# Editing a minibinder against an Azohydromonas response regulator

The target was a response regulator from Azohydromonas.

Target sequence: MTFPLPLSDTGPTGQAEPAGDAPARIRLLVADDHHVVLDGLSTILDMQADMQVVAQASDGAQAVELWVREHPDVGLIDLSMPRLTGVEAITAIRRHEPRAKLIILTTYDGDEDIYRGLHAGAKAYLLKDVRRDELLRCIRVVHEGGHYINPELAGRLASRLTRDGLSQREMEVLVLIERGLSNKLIARELQVAEGTVKTHVKAILAKLEARSRTEAIAIGVRRGLLKR

Starting minibinder sequence: SFAERIRRRNAQIRERIAIENLREGMPPEEVQRDVAALAAGDERREALPDRYAARLERLFERSARGEVEDFEAELEALIRRAQEEARQ

This is the structural model for those sequences.
């Protein structure tokens, strides 16, 4: 189940009214700079017998303030917020409370955003189009002290960590190109045919989108494949 | 996914190189040998995202079951290993 996410900004909300006299519920903070997202999430989460939204924040600074004031159990934090970004808010909250249980819930699915969010200490990373049952399961896992990521986002993180580059042999050839060796000397060094070296050079140029050996060296340094 | 996109791109590059090498007069058996070597090297790297996706999923599953004592340390170690292996 998904819900629409309108883009209107109606400003922050303060303290939510206390819930009724129920068994201990997971106390949630929701932070997003779109008021309708805050209201929609609060409605879904408050419908759960074991959950209660106790704070709504409309920016990152407010999220930090309300975390400290309301002492929620779990926070749902959007990445793109004014004043402080979601990553900055997570970092600030964790400086105060290192074991804070924070979930990223965002539209950003870029591998760099996933990496930075998890590296900042978020317990989970979810997209806003997440199904209701997955969102609720994630909250419960995180509340129990666990971490959560779905397989597609794990794959994107893995791709970021292993960033597409050159094969081992291609890297060996690129290093020797940087040293100024000709294809013939590279062939001797690696004990392969000169034609094989030419084949690897063509692969290096194609993968780096380089027009020449000189440009391949410059790109290699710029991308961190080669030492300065 | 990213792994399939990378595999497709690398295969296209190998095909273009094979055609170019044949046009330049390289013997067909040498073209085949060299392209196979490129493919083997690419295949080792193309497997890394899938392997580390599985390792990440396993870590998170273990954490969800309460079986991980220091998640941040294990995640950092896995990240470091992935980056080191990607540079090989």
């Amino acid at each position: 189940m998904t819900f629409p996410l309108p883009l209107s900004d109606t400003g922050p909300t303060g303290q939510a009214e206390p819930a009724g006299d129920a068994p201990a519920r997971i106390r949630l903070l929701v932070a997003d700079d779109h008021h309708v997202v805050l209201d929609g999430l609060s409605t879904i989460l408050d419908m759960q017998a074991d959950m209660q939204v106790v704070a709504q924040a409309s920016d990152g600074a407010q999220a930090v303030e309300l975390w400290v004031r309301e002492h929620p159990d779990v926070g749902l934090i959007d990445l793109s917020m004014p004043r402080l970004t979601g990553v900055e808010a997570i970092t600030a909250i964790r400086r105060h409370e290192p074991r804070a249980k924070l979930i990223i819930l965002t539209t950003y699915d870029g591998d760099e955003d996933i990496y930075r969010g998890l590296h900042a200490g978020a317990k989970a990373y979810l997209l806003k189009d997440v199904r209701r049952d997955e969102l609720l399961r994630c909250i419960r896992v995180v509340h129990e002290g666990g971490h959560y990521i779905n397989p597609e986002l794990a794959g994107r993180l893995a791709s970021r960590l292993t960033r597409d580059g050159l094969s081992q042999r291609e890297m060996e050839v690129l290093v020797l190109i940087e040293r100024g060796l000709s294809n013939k000397l590279i062939a001797r060094e690696l004990q392969v045919a000169e034609g094989t070296v030419k084949t690897h050079v063509k692969a290096i140029l194609a993968k780096l989108e380089a027009r020449s050996r000189t440009e391949a060296i410059a790109i290699g340094v710029r991308r961190g494949l080669l030492k300065r | 996914s990213f792994a399939e996109r990378i595999r497709r791109r690398n295969a296209q590059i190998r095909e273009r190189i094979a055609i170019e090498n044949l046009r330049e007069g390289m013997p067909p058996e040498e073209v085949q040998r060299d392209v196979a070597a490129l493919a083997a090297g690419d295949e080792r790297r193309e497997a890394l995202p899938d392997r580390y996706a599985a390792r990440l999923e396993r870590l998170f599953e273990r954490s969800a079951r309460g079986e991980v004592e220091d998640f941040e340390a294990e995640l950092e170690a896995l990240i470091r290993r992935a980056q080191e292996e990607a540079r090989q």

All structures and outcomes here were predicted by computer, not measured in an assay.

Step 1. The edits A53R and E57F left predicted affinity about level with the starting design, which remained the template, meaning the best design so far. On binder helix 2, A53 had grazed target A154, G155 and A158, whereas arginine rested on G155. F57 kept the glutamate's contact with target P151 and added N150, but this extra surface brought no evident benefit.

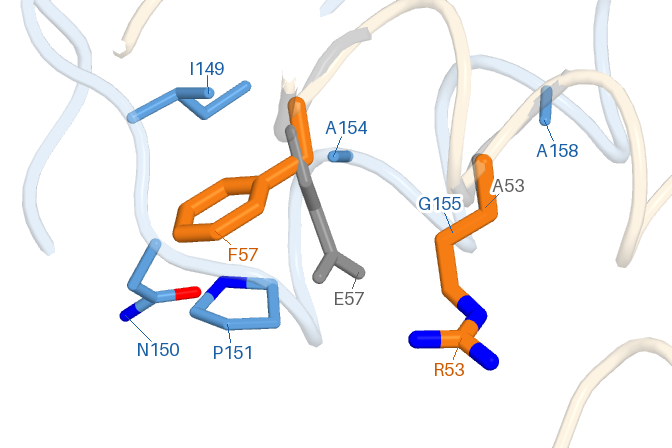
E57F and A53R near target N150, P151 and G155, with old side chains in gray, new ones in orange and target residues in blue. Only one of the repeated predictions is pictured each time, with dashes for its possible hydrogen bonds; a bond that most other predictions lack is treated as absent in the text.

Step 2. Together, L48I and E76R were predicted to be harmless, and the template stayed. Isoleucine on helix 2 lay against target T162, as the equally sized leucine had. On helix 3, E76 had only brushed target H119 and arginine found no lasting partner, so the charge reversal probably fell outside the working interface.

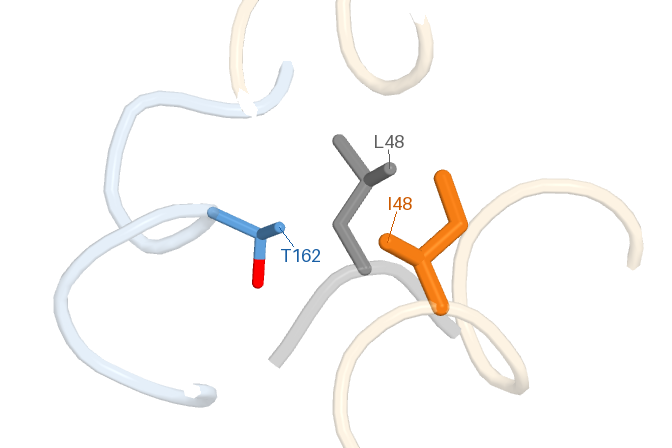
L48I beside target T162.

Step 3. With N21G and L48F, predicted binding was weaker, and the pair was dropped. The amide of N21, on helix 1, had hydrogen-bonded to target T199 and K202, and glycine kept neither bond. F48 still met target T162, while binder M26 lost target G195 and binder R45 lost target G165. The missing hydrogen bonds and glycine's tendency to loosen helices were plausible causes, although the bulkier F48 could have contributed.

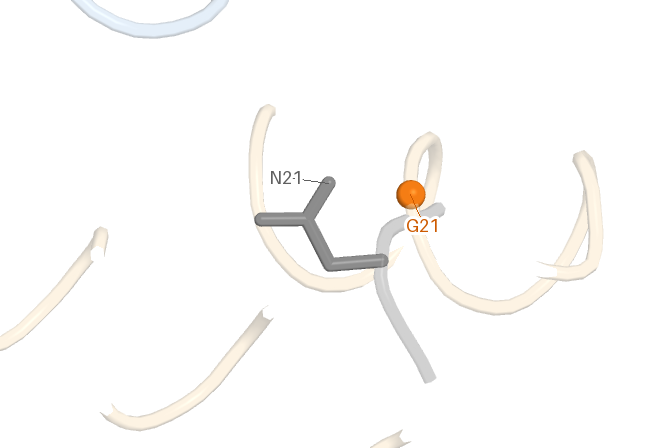
N21G, with the old binder laid onto the new pose and no target residue near enough to draw.

Step 4. Combining M26F with I79L made little difference to predicted affinity, so neither was kept. In the loop after helix 1, F26 reached target K198 as well as G195, the methionine's partner. On helix 3, I79 had touched target Y115 and L161, but leucine retained only L161. Gains and losses may have cancelled, or each may have mattered little.

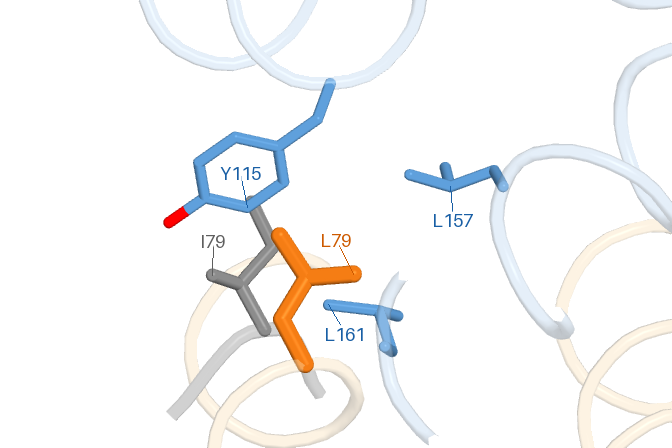
I79L among target Y115, L157 and L161.

Step 5. Predicted binding was essentially unchanged by I13Y, and the template stood. Isoleucine on helix 1 had leaned on target A206, and tyrosine extended that contact to K207. The site apparently had room for an aromatic ring without needing one.

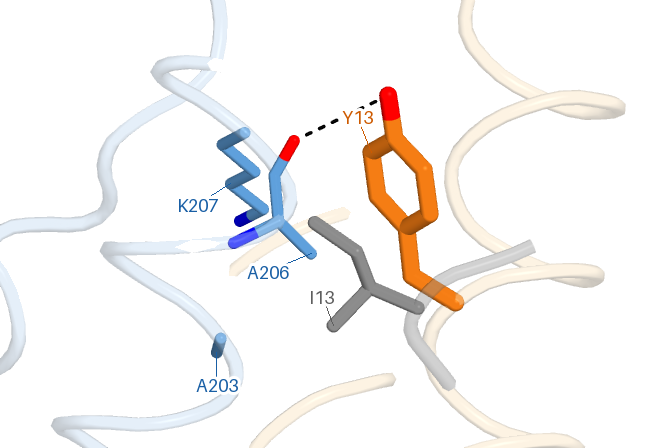
I13Y next to target A203, A206 and K207.

Step 6. The edit F2N was predicted to be harmless and was not carried forward. Near the start of helix 1, phenylalanine had lain against target R156, whereas asparagine merely skimmed S159. That ring contact therefore seemed to contribute little in this template.

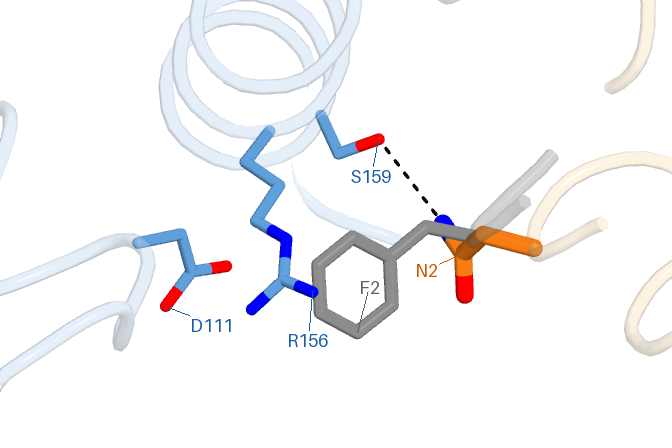
F2N with target D111, R156 and S159.

Step 7. After D34A, predicted affinity was much the same, and the template kept its aspartate. D34, on helix 2, had hydrogen-bonded to target T196 and T199, while alanine simply touched T199. Surface hydrogen bonds compete with water, which may explain why these could be given up so cheaply.

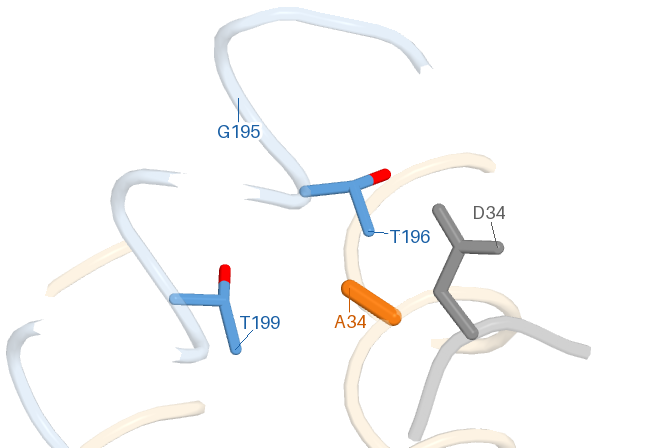
D34A facing target G195, T196 and T199.

Step 8. The pair M26L and Q88T had a neutral effect on predicted binding and was set aside. Leucine took over the methionine's loop contact with target G195, and neither residue at the binder's last position engaged the target steadily. Taken with step 4, this suggested that position 26 accepted several hydrophobic shapes.

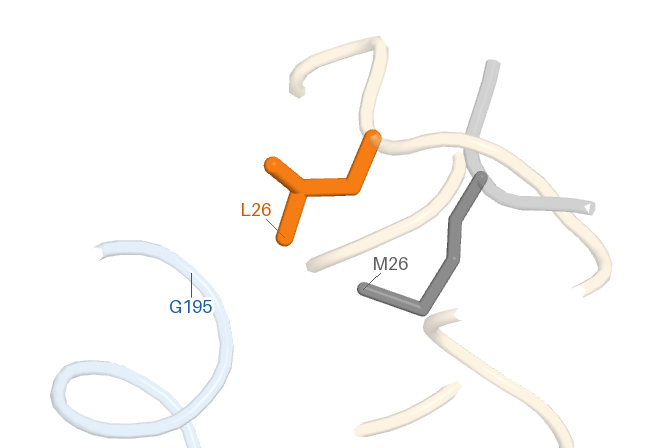
M26L near target G195, with the old binder laid onto the new pose.

Step 9. With F2Y and R45Q, predicted affinity was higher, and both entered the template. Y2 spread from target R156 onto G155 and S159. On helix 2, R45 had hydrogen-bonded to the backbone of target L166; glutamine bonded to that of T162 instead, while staying against G165 and L166. The backbone of binder A86 also gained a hydrogen bond to target R163. Broader ring contact may have helped, as may removing a positive charge near R163, but neither edit was tested alone.

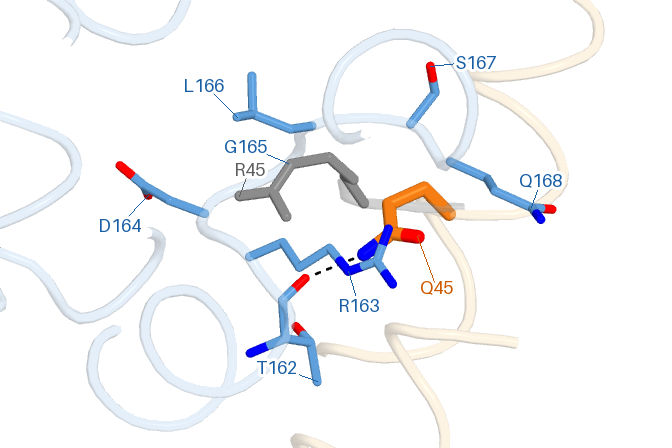
R45Q along the target loop from T162 to S167.

Step 10. Adding E20R and Q83H left predicted binding comparable to that of the new template, which was retained. E20, on helix 1, had been in only marginal contact with target K202; arginine lay against it but brought like charges together. On helix 3, histidine met target L161 more fully than glutamine had. Repulsion may have offset the closer fit.

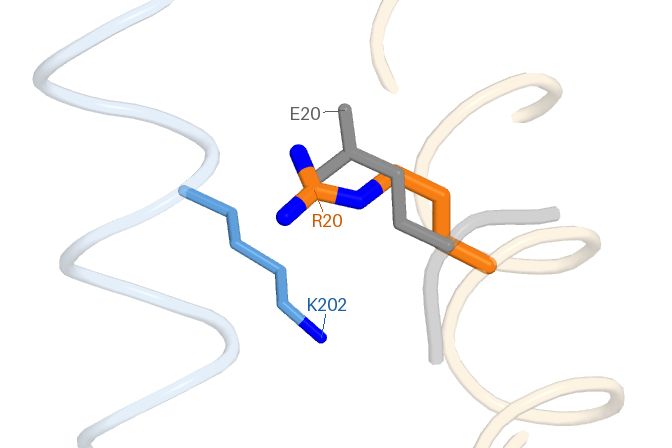
E20R beside target K202.

Step 11. Jointly, P49S and F60V were predicted to be helpful, and this design became the template. Both lay on helix 2. Proline had rested on target S159, whereas serine hydrogen-bonded to that residue's backbone. Valine kept the phenylalanine's contacts with target Y148 and I149 but lost H147, and binder L56 and A64 lost target A158 and V141, respectively. The new hydrogen bond looked the likelier benefit, though this step alone could not separate the edits.

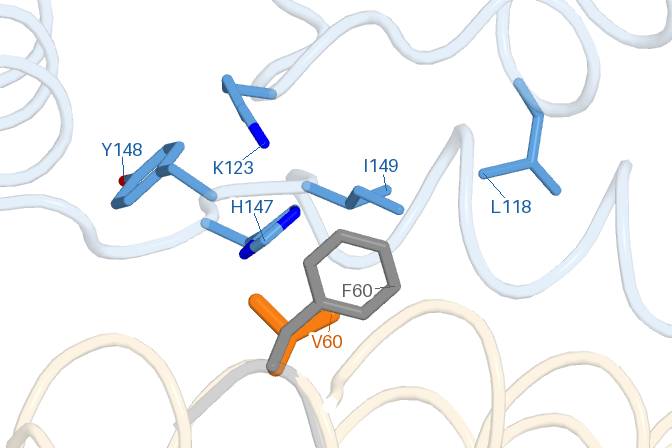
F60V opposite target H147, Y148 and I149.

Step 12. The reversal V60F made predicted binding stronger and was carried forward. Where valine had reached only target Y148 and I149, the ring also covered Y125 and H147, and the contacts of binder L56 with target A158 and binder A64 with target V141 returned. A large flat side chain seemed to suit this aromatic patch. The template now differed from that of step 9 only by P49S, which pointed to serine as the source of the preceding gain.

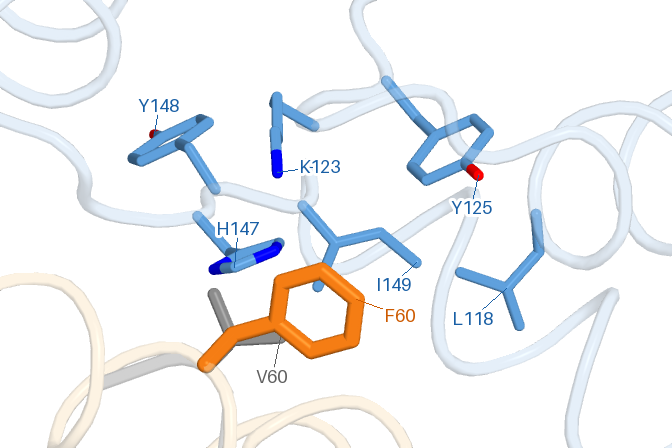
V60F among target Y125, H147, Y148 and I149.

Step 13. Predicted affinity hardly moved with A86Q, so alanine stayed. Near the end of helix 3, A86 already touched target T162 and R163 and bonded to R163 through its own backbone. Glutamine added hydrogen bonds to target R163 and the L161 backbone, but the cost of ordering a flexible side chain may have absorbed their value.

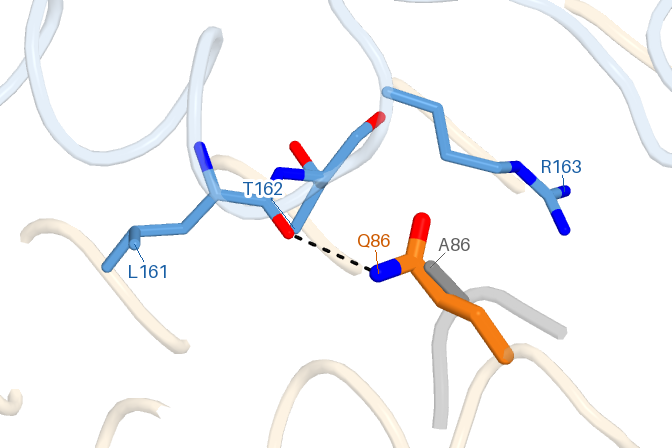
A86Q alongside target L161, T162 and R163.

Step 14. The edits R5K and R87K were predicted to be harmless, and the template was left as it was. Lysine on helix 1 preserved the salt bridge from position 5 to target E152, suggesting that either positive side chain would serve. On helix 3, K87 remained at the fringe of target R163 and Q168, as arginine had been.

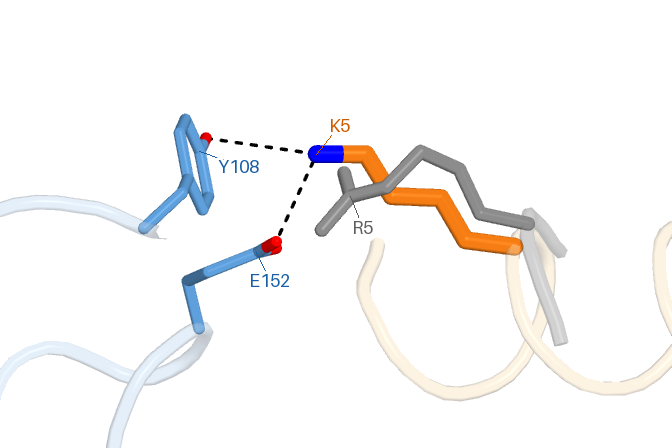
R5K near target Y108 and E152.

Step 15. With S49Q, predicted binding held steady, and serine was retained. Serine had hydrogen-bonded to the backbone of target S159, and glutamine both bonded to S159 and lay against it. Their apparent advantage over proline could have come from that polar contact, from relieving proline's strain on the helix, or from both.

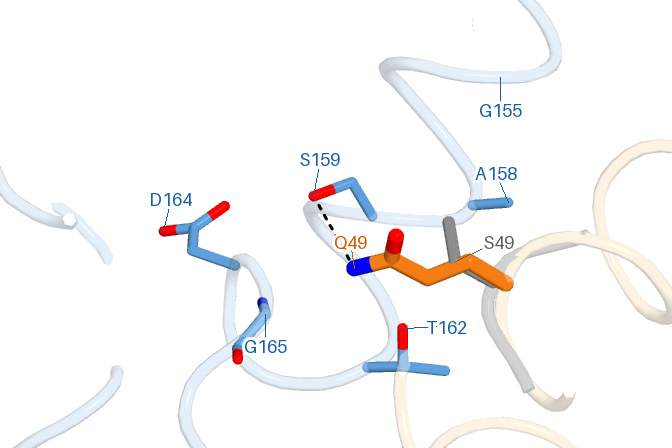
S49Q with target A158, S159 and T162.

Step 16. When L56K and F71I were introduced, predicted affinity was far lower, and both were discarded. L56, on helix 2, had nestled against the nonpolar target residues L157 and A158, whereas lysine scarcely reached A158. On helix 3, F71 had pressed on target H147, a contact that isoleucine nearly lost. Binder Y2 and Q45 also shed contacts. A charge on a hydrophobic patch and the loss of a ring were both credible causes, and their shares remained unknown.

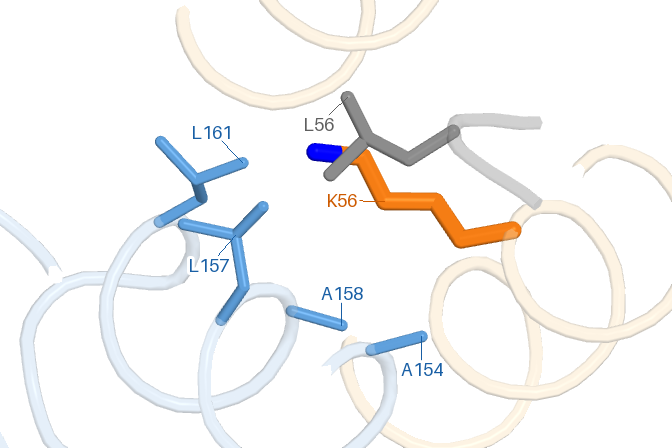
L56K facing target A154, L157, A158 and L161.

The best design was the template from step 12, which carried F2Y, R45Q and P49S. Its predicted binding was far stronger than that of the starting design, and its interface was modelled with confidence.

Final minibinder sequence: SYAERIRRRNAQIRERIAIENLREGMPPEEVQRDVAALAAGDERQEALSDRYAARLERLFERSARGEVEDFEAELEALIRRAQEEARQ

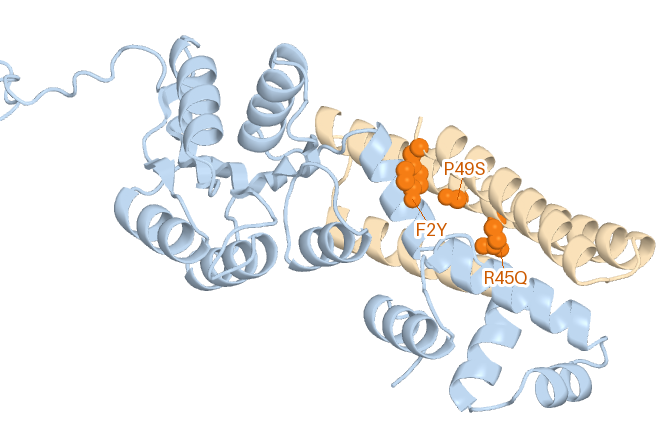
The whole final complex, with the target in pale blue, the binder in pale orange and the side chains changed by F2Y, R45Q and P49S as orange spheres.

For this target, the predictions favored a hydrophobic center on binder helices 2 and 3. The clearest preference was for an aromatic ring at binder position 60, against target Y125 and H147 to I149. Binder L56 on target L157 and A158, and binder F71 on target H147, also appeared important, although they were tested only together. Beside this center, the predictions favored serine or glutamine at binder position 49 to hydrogen-bond with target S159. They also favored binder Y2 and Q45 as a pair, with the tyrosine along the target helix around R156 and the neutral amide at the T162 loop.

Binder helix 1 supplied further polar contacts, from N21 to target T199 and K202 and from a positive residue at position 5 to target E152. Binder positions 13, 26, 34 and 86 tolerated the alternatives tried, and extra contacts alone often left predicted affinity unchanged. The predictions argued against proline at binder position 49, valine at 60, glycine at 21 combined with phenylalanine at 48 and, most strongly, lysine at 56 combined with isoleucine at 71.